Designing a minibinder for ribosomal protein uL6

The target is large ribosomal subunit protein uL6 from Myxococcia.

Target sequence: MSSEGQSEFVVSRVGKAPVALPPKVTVAVAGDVVTVKGPLGTLVRTFKGVTFEQQAGQILVHPVENTRTGKALHGLGRNLLRNMVQGVTAGYKKELDVQGVGFKVEQIGQALKLSVGYSHPVHFVLPKGVECKIDKLTHIELTSTDKELLGQTAATLRSIRSPEPYKGKGIRYSGEKVRQKAGKSGGKGAKKK

Starting binder sequence: DDEIEELEEELEVYIEAFKDYVEALKKAKSEARKKFILQQLKNVREYIIDAIEKIIEKKEENQ

Structure prediction before any mutation:
């Protein structure tokens, strides 16, 4: 590939790996702005420290600077592009569970109403680009083409009422193991043993 | 009118969420958190405007 004039660059091993483009996915590069279109939608992102070489069925990502920072941006940029392609092709999903007696979640328009043990419900507005399904008032399924947005959304939801260490009440990722303390709710002794 | 009542409930929820995000913005410690909250405030503003416009349209149709 004569187009890789970075033969002297210190490059990321991850960054060198081509990003495969499934047939229904297109990528348009305008300066440092990259648009990825696919079956599930369109993502637009500004990249730093990389350039792109589009080939049949794949894209190569190249570093701009021959520095330690340039190597890091090279790997980051390639992974970001891959995530965008995967997001518009298959999408991303995060699942959370609301645990506790009387705890529940309901969807009202673009907002979730969370009854999670505070004196008033907490309202959480879904970001644009995140879809939500509620099952049995306690199971939250979030989906998005944008992996980073989905992660931020899920983390914010969990932070509204993080799982407590004794009964595990709160909002947790599905399958998350919650550290629990033994003997904490035991009888009232002045001295622990 | 059931549609209008549902939209009015949505509007109330968005207004409460807006108030909650303003309080969260005051307490935010990191720039990443502030940026996320500001984006959410922008989204909620748009949802409020959309709900209001739909209510107006439905009331005009009922005339």
């Amino acid at each position: 590939m004569s187009s890789e004039g970075q033969s002297e660059f210190v490059v990321s091993r991850v960054g060198k790996a081509p990003v495969a483009l499934p047939p229904k996915v297109t990528v348009a590069v305008a300066g440092d702005v990259v648009t990825v279109k696919g079956p599930l939608g369109t993502l637009v992102r500004t990249f730093k420290g990389v350039t792109f070489e589009q080939q049949a069925g794949q894209i190569l990502v190249h570093p701009v600077e021959n520095t330690r920072t340039g190597k890091a941006l090279h790997g980051l940029g390639r992974n970001l592009l891959r995530n965008m392609v995967q997001g518009v092709t298959a999408g991303y999903k995060k699942e959370l569970d609301v645990q506790g007696v009387g705890f529940k979640v309901e969807q009202i328009g673009q907002a979730l109403k969370l009854s999670v043990g505070y004196s008033h419900p907490v309202h959480f507005v879904l970001p644009k680009g995140v879809e939500c399904k509620i099952d049995k008032l306690t199971h939250i399924e979030l989906t998005s083409t944008d992996k980073e947005l989905l992660g931020q959304t899920a983390a914010t939801l969990r932070s509204i009422r993080s799982p407590e260490p004794y009964k595990g009440k709160g909002i947790r990722y599905s399958g998350e193991k919650v550290r629990q303390k033994a003997g904490k709710s035991g009888g009232k002794g002045a001295k622990k043993k | 009118d059931d549609e209008i009542e549902e939209l009015e409930e949505e509007l109330e929820v968005y207004i409460e969420a807006f108030k909650d995000y303003v309080e969260a913005l005051k307490k935010a410690k990191s720039e990443a958190r502030k940026k996320f909250i500001l984006q959410q405030l922008k989204n909620v503003r748009e949802y409020i405007i959309d709900a209001i416009e739909k209510i107006i349209e439905k009331k005009e149709e009922n005339q």

Every structure and outcome described here is a model's prediction, not a laboratory measurement.

What does Glu6→Arg, in the binder's first helix, do to affinity? It raises predicted affinity. The starting design cannot be placed reliably on the target, and Arg6 makes no lasting contact, so the contacts do not explain the gain. This variant becomes the template, the best design so far, on which new swaps are made.

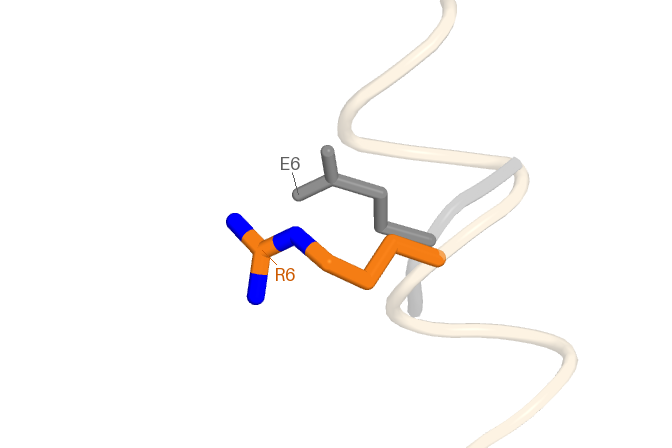
Glu6→Arg, with the old side chain gray and the new one orange; target residues, blue in close-ups, are too distant to appear here. Here and below, any dashes link polar atoms that lie close in one sampled model; the text counts only contacts that most of the models share.

How does Tyr21→His, also in the first helix, affect binding? Predicted binding holds steady, and the template keeps Tyr21. The tyrosine rests against target Val125 and hydrogen-bonds to its backbone. Histidine only grazes target His123, but binder Glu16 gains a contact with that residue, perhaps offsetting the loss.

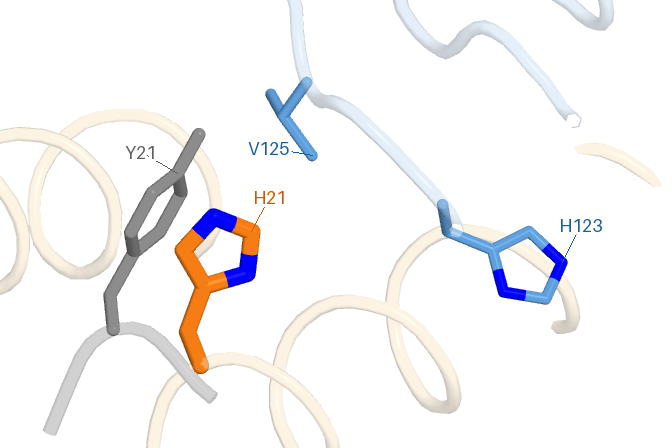
Tyr21→His beside target His123 and Val125.

Does a variant with Val13→Ile and Tyr21→Met gain or lose affinity against the template? It is predicted to lose affinity. Ile13, in the first helix, meets target Ile108 and His123 just as valine does, whereas Met21 gives up the hold on target Val125. That makes position 21 the likelier cause, though this trial does not separate the swaps.

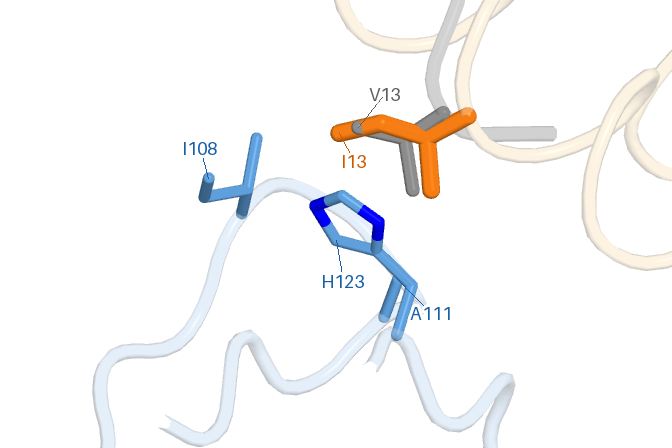
Val13→Ile with target Ile108, Ala111 and His123.

Is the binder improved by Tyr14→Met together with Phe36→Asp? It appears not: modelled binding is far worse. In the template, first-helix Tyr14 lies against target Gln110 and Ala111 and hydrogen-bonds to the Gln110 backbone, while second-helix Phe36 brushes target Gln152 and Thr156. With both rings gone, the binder has no dependable placement.

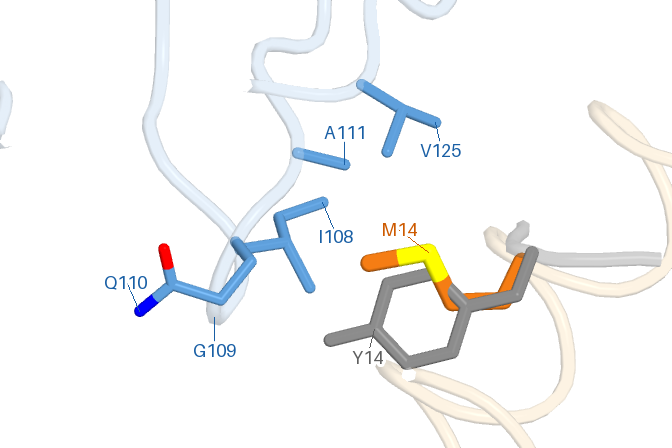
Tyr14→Met near target Gln110, Ala111 and Val125.

What does Tyr14→Asn alone do to affinity? It lowers computed affinity sharply, leaving the binder's position uncertain. Asparagine can form hydrogen bonds, but it probably lacks the reach and broad face that tyrosine brings to target Gln110 and Ala111.

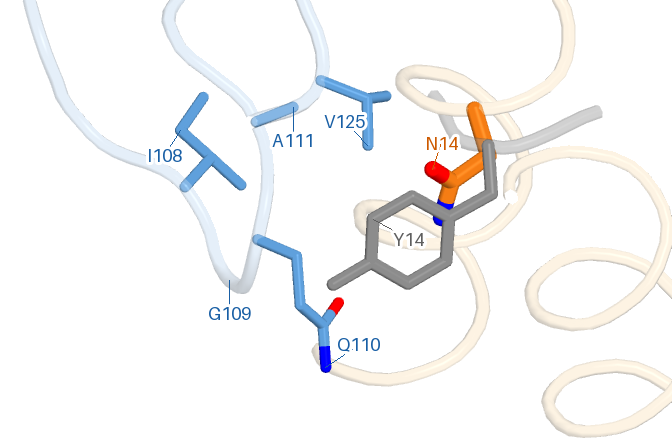
Tyr14→Asn near target Gln110, Ala111 and Val125.

How does binding respond to Val44→Phe in the second helix? The swap impairs predicted binding. Valine contacts target Val125, and the larger ring reaches Ala111 too. Binder Phe36 and Gln40 gain contacts with target Phe124, and binder Asn43 with Val125, but binder Glu9, Tyr14 and Tyr21 lose their packing against target Ile108, Gln110 and Val125, respectively. The added bulk seems to favor the second helix at the expense of the first.

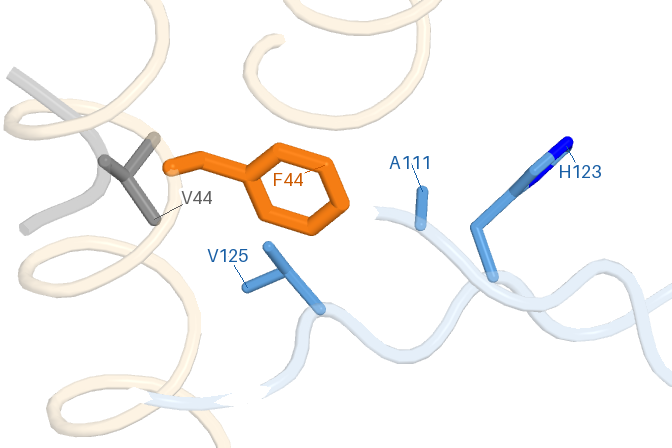
Val44→Phe with target Ala111, His123 and Val125.

Is affinity gained or lost with Tyr21→Gln? The model predicts a loss. Glutamine keeps neither the packing nor the backbone hydrogen bond at target Val125. Since histidine is tolerated, while methionine and glutamine find no stable contact, a flat ring may suit this position better than a flexible chain.

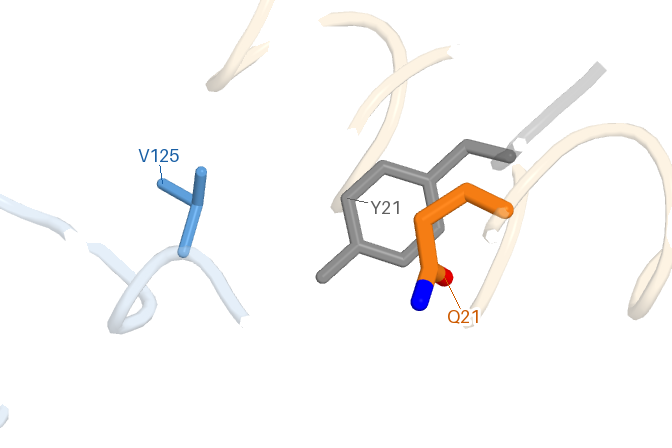
Tyr21→Gln beside target Val125.

Do Ala17→Met and Arg33→Leu improve the binder? Apparently not: expected binding worsens, and no convincing bound arrangement emerges. Ala17, in the first helix, lightly touches target Val125, while Arg33, in the second, has no regular partner on the target. Methionine may crowd the interface, but either swap could be responsible.

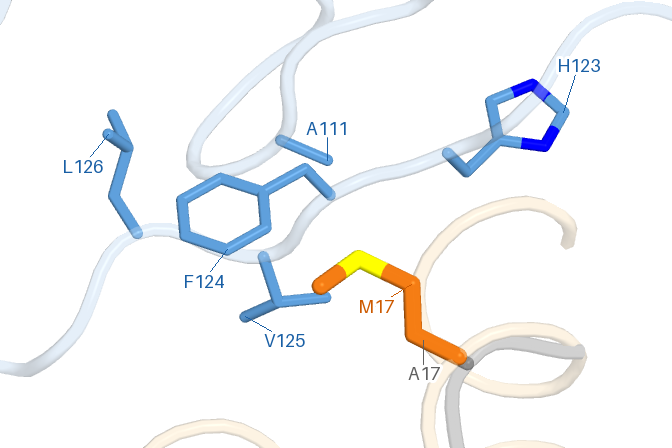
Ala17→Met, overlaid on the template's pose, near target His123, Phe124 and Val125.

What happens to affinity with Tyr14→Gln? Predicted affinity falls, and the binder again cannot be positioned with confidence. Glutamine is longer than asparagine, yet its flexible amide seems unable to replace the ring and hydroxyl at target Gln110 and Ala111. The template still carries only Glu6→Arg.

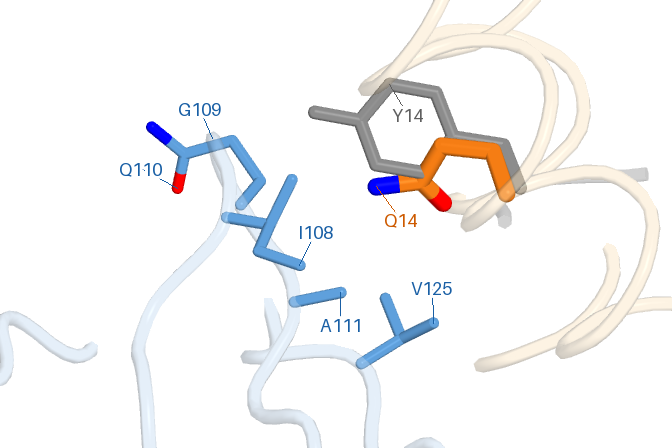
Tyr14→Gln near target Gln110, Ala111 and Val125.

What does Tyr47→Ser, in the second helix, mean for binding? It greatly improves predicted binding, and the variant becomes the template. Tyrosine presses against target Gln110 and Val125 and hydrogen-bonds to the backbones of Leu126 and Lys128; serine merely skims Gln110, Val125 and Leu126.

Elsewhere, binder Phe36 and Gln40 now settle on target Phe124, and binder Asn43 hydrogen-bonds to the Val125 backbone. Binder Glu9 and Tyr21 stop packing against target Ile108 and Val125, and binder Glu46 loses its salt bridge to target Lys128. Removing the ring plausibly lets the second helix sit more snugly along the target's strand, so even a well-connected side chain may be an obstacle.

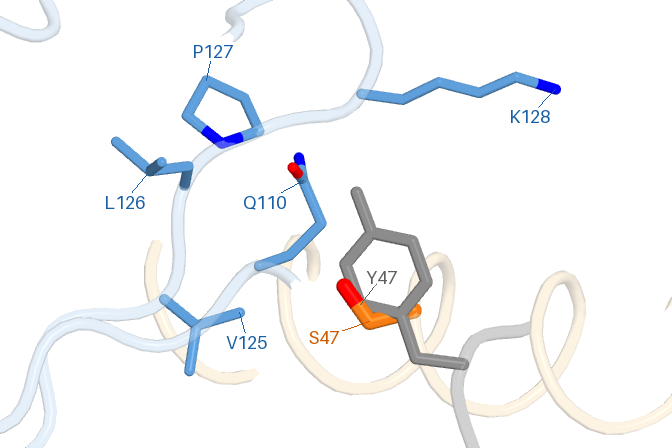
Tyr47→Ser with target Gln110, Val125, Leu126 and Lys128.

Does pairing Glu5→Arg with Ser47→Ala gain or lose affinity? It gains computed affinity, and both swaps enter the template. Position 5, in the first helix, has no persistent contact before or after. Ala47 still grazes target Gln110 and Val125, though no longer Leu126. Alanine favors a helix more than serine does, which may help, but neither swap can be credited alone.

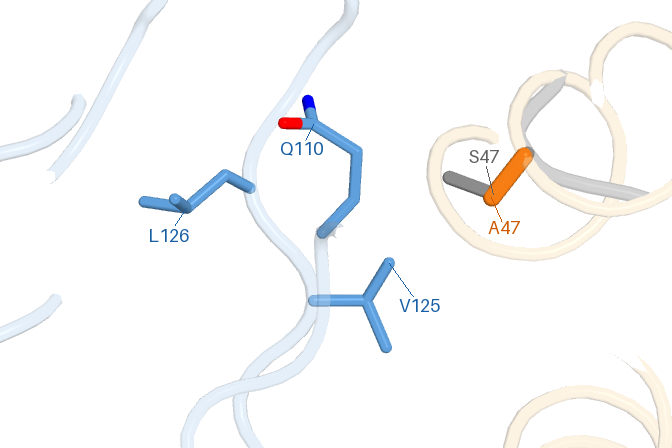
Ser47→Ala with target Gln110, Val125 and Leu126.

Is the binder better with Asn43→Tyr? It seems not, as modelled binding weakens. Both side chains reach from the second helix to target Val125, Leu126 and Pro127, but only asparagine hydrogen-bonds to the Val125 backbone. That bond appears to be worth more here than a larger surface.

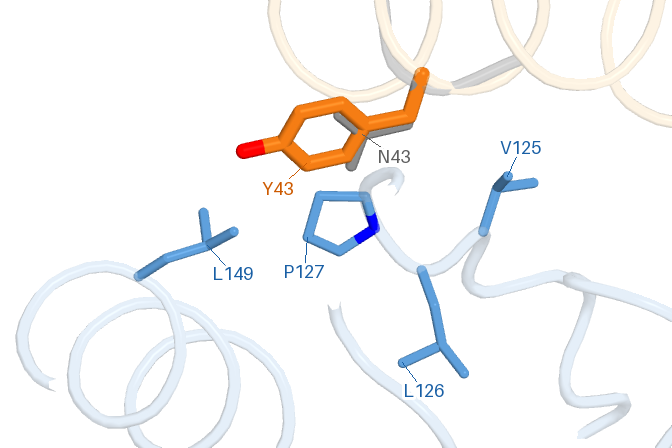
Asn43→Tyr beside target Val125, Leu126 and Pro127.

What do Tyr14→Phe and Ala17→Asn do to affinity? They lower predicted affinity steeply, leaving no reliable model of the complex. Phenylalanine lacks the hydroxyl that tyrosine can offer the backbone of target Gln110, and asparagine adds polar bulk where alanine now nestles against target His123. Either change, or both, could account for the drop.

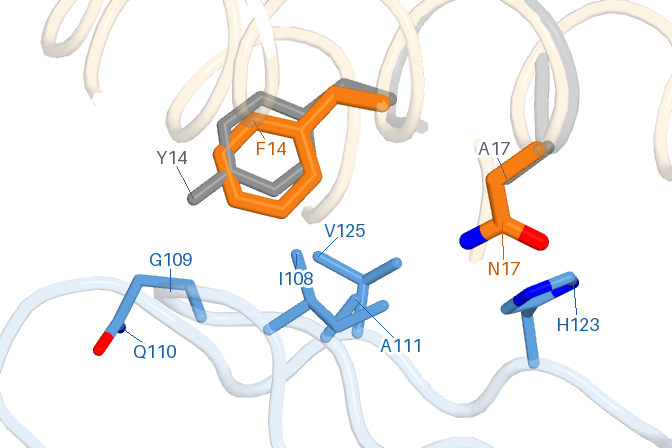
Tyr14→Phe and Ala17→Asn, overlaid on the template's pose, near target Gln110, Ala111 and His123.

How does binding fare with Ala17→Ser and Gln40→Gly? It is predicted to suffer badly. Ser17 trades packing against target His123 for a hydrogen bond to its backbone. Gly40 loses glutamine's contact with target Phe124 and its bond to the Val125 backbone, and binder Phe36 also leaves Phe124. Glycine may additionally loosen the second helix, making it the stronger suspect, although its effect is not isolated.

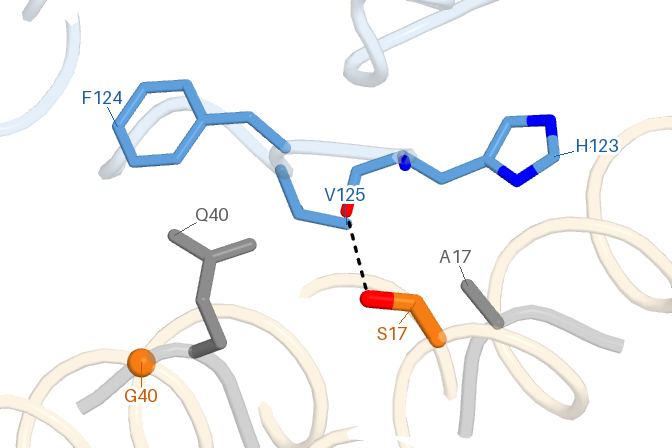
Ala17→Ser and Gln40→Gly with target His123, Phe124 and Val125.

Does Asp50→Glu, in the second helix, gain or lose affinity? Neither: expected affinity is about the same, and Asp50 stays. Aspartate forms a salt bridge with target Lys128 that the longer glutamate does not maintain, suggesting that this charge pair contributes little.

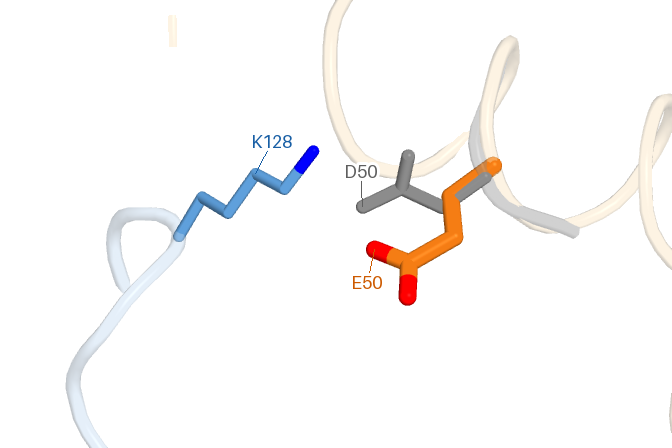
Asp50→Glu beside target Lys128.

Is the binder improved by Glu10→Leu with Gln40→Glu? It appears not: predicted binding is much worse, with no trustworthy placement. In the template, first-helix Glu10 lies against target Ile108 and Gly109, and Gln40 bonds to the backbone of target Val125. Glutamate has glutamine's shape, but its charged side chain cannot donate a hydrogen bond. That may matter, though the branched, nonpolar leucine could also be at fault.

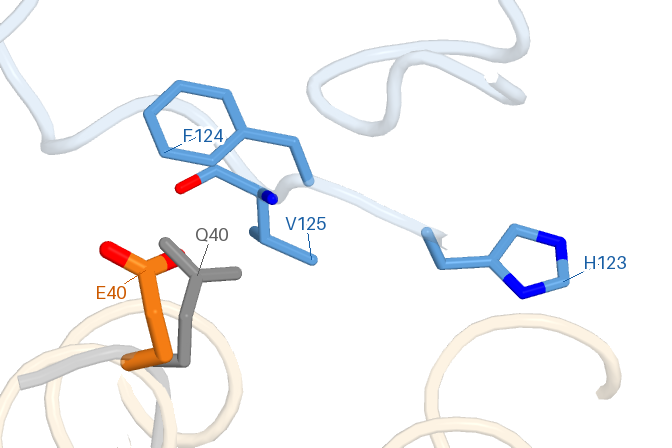
Gln40→Glu, overlaid on the template's pose, with target His123, Phe124 and Val125.

The best design overall carries Glu5→Arg, Glu6→Arg and Tyr47→Ala. It is predicted to bind far better than the starting design, through a confidently modelled interface.

Final binder sequence: DDEIRRLEEELEVYIEAFKDYVEALKKAKSEARKKFILQQLKNVREAIIDAIEKIIEKKEENQ

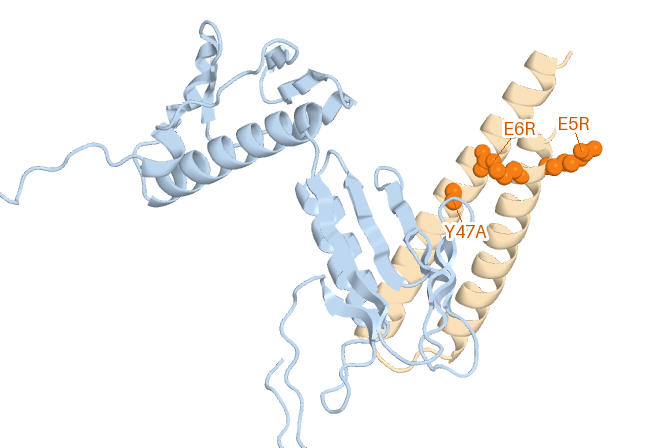
The final complex, with the target pale blue, the binder pale orange and side chains that differ from the start as orange spheres.

So what does this target want from a binder? The predictions favor two helices that cover target Ile108 to Ala111 and His123 to Lys128, combining close packing with hydrogen bonds to the target's backbone. On the binder's first helix, they favor tyrosine at 14, bonded to target Gln110, and a ring at 21, where tyrosine now bonds to target His123. Binder Glu10, Val13 and the small Ala17 supply packing, although their swaps are tested only in pairs.

On the second helix, the predictions favor amides at 40 and 43 for the backbone of target Val125, a compact valine at 44 and a small residue at 47. Binder Phe36 lays its ring against target Phe124, Thr156 and Ile160, while the salt bridge from binder Asp50 looks dispensable. The arginines at 5 and 6 accompany gains without any steady target contact. The changes to avoid, as modelled, are replacing Tyr14, putting a flexible chain at 21, giving up the backbone bonds at 40 and 43, and placing bulky rings at 44 or 47.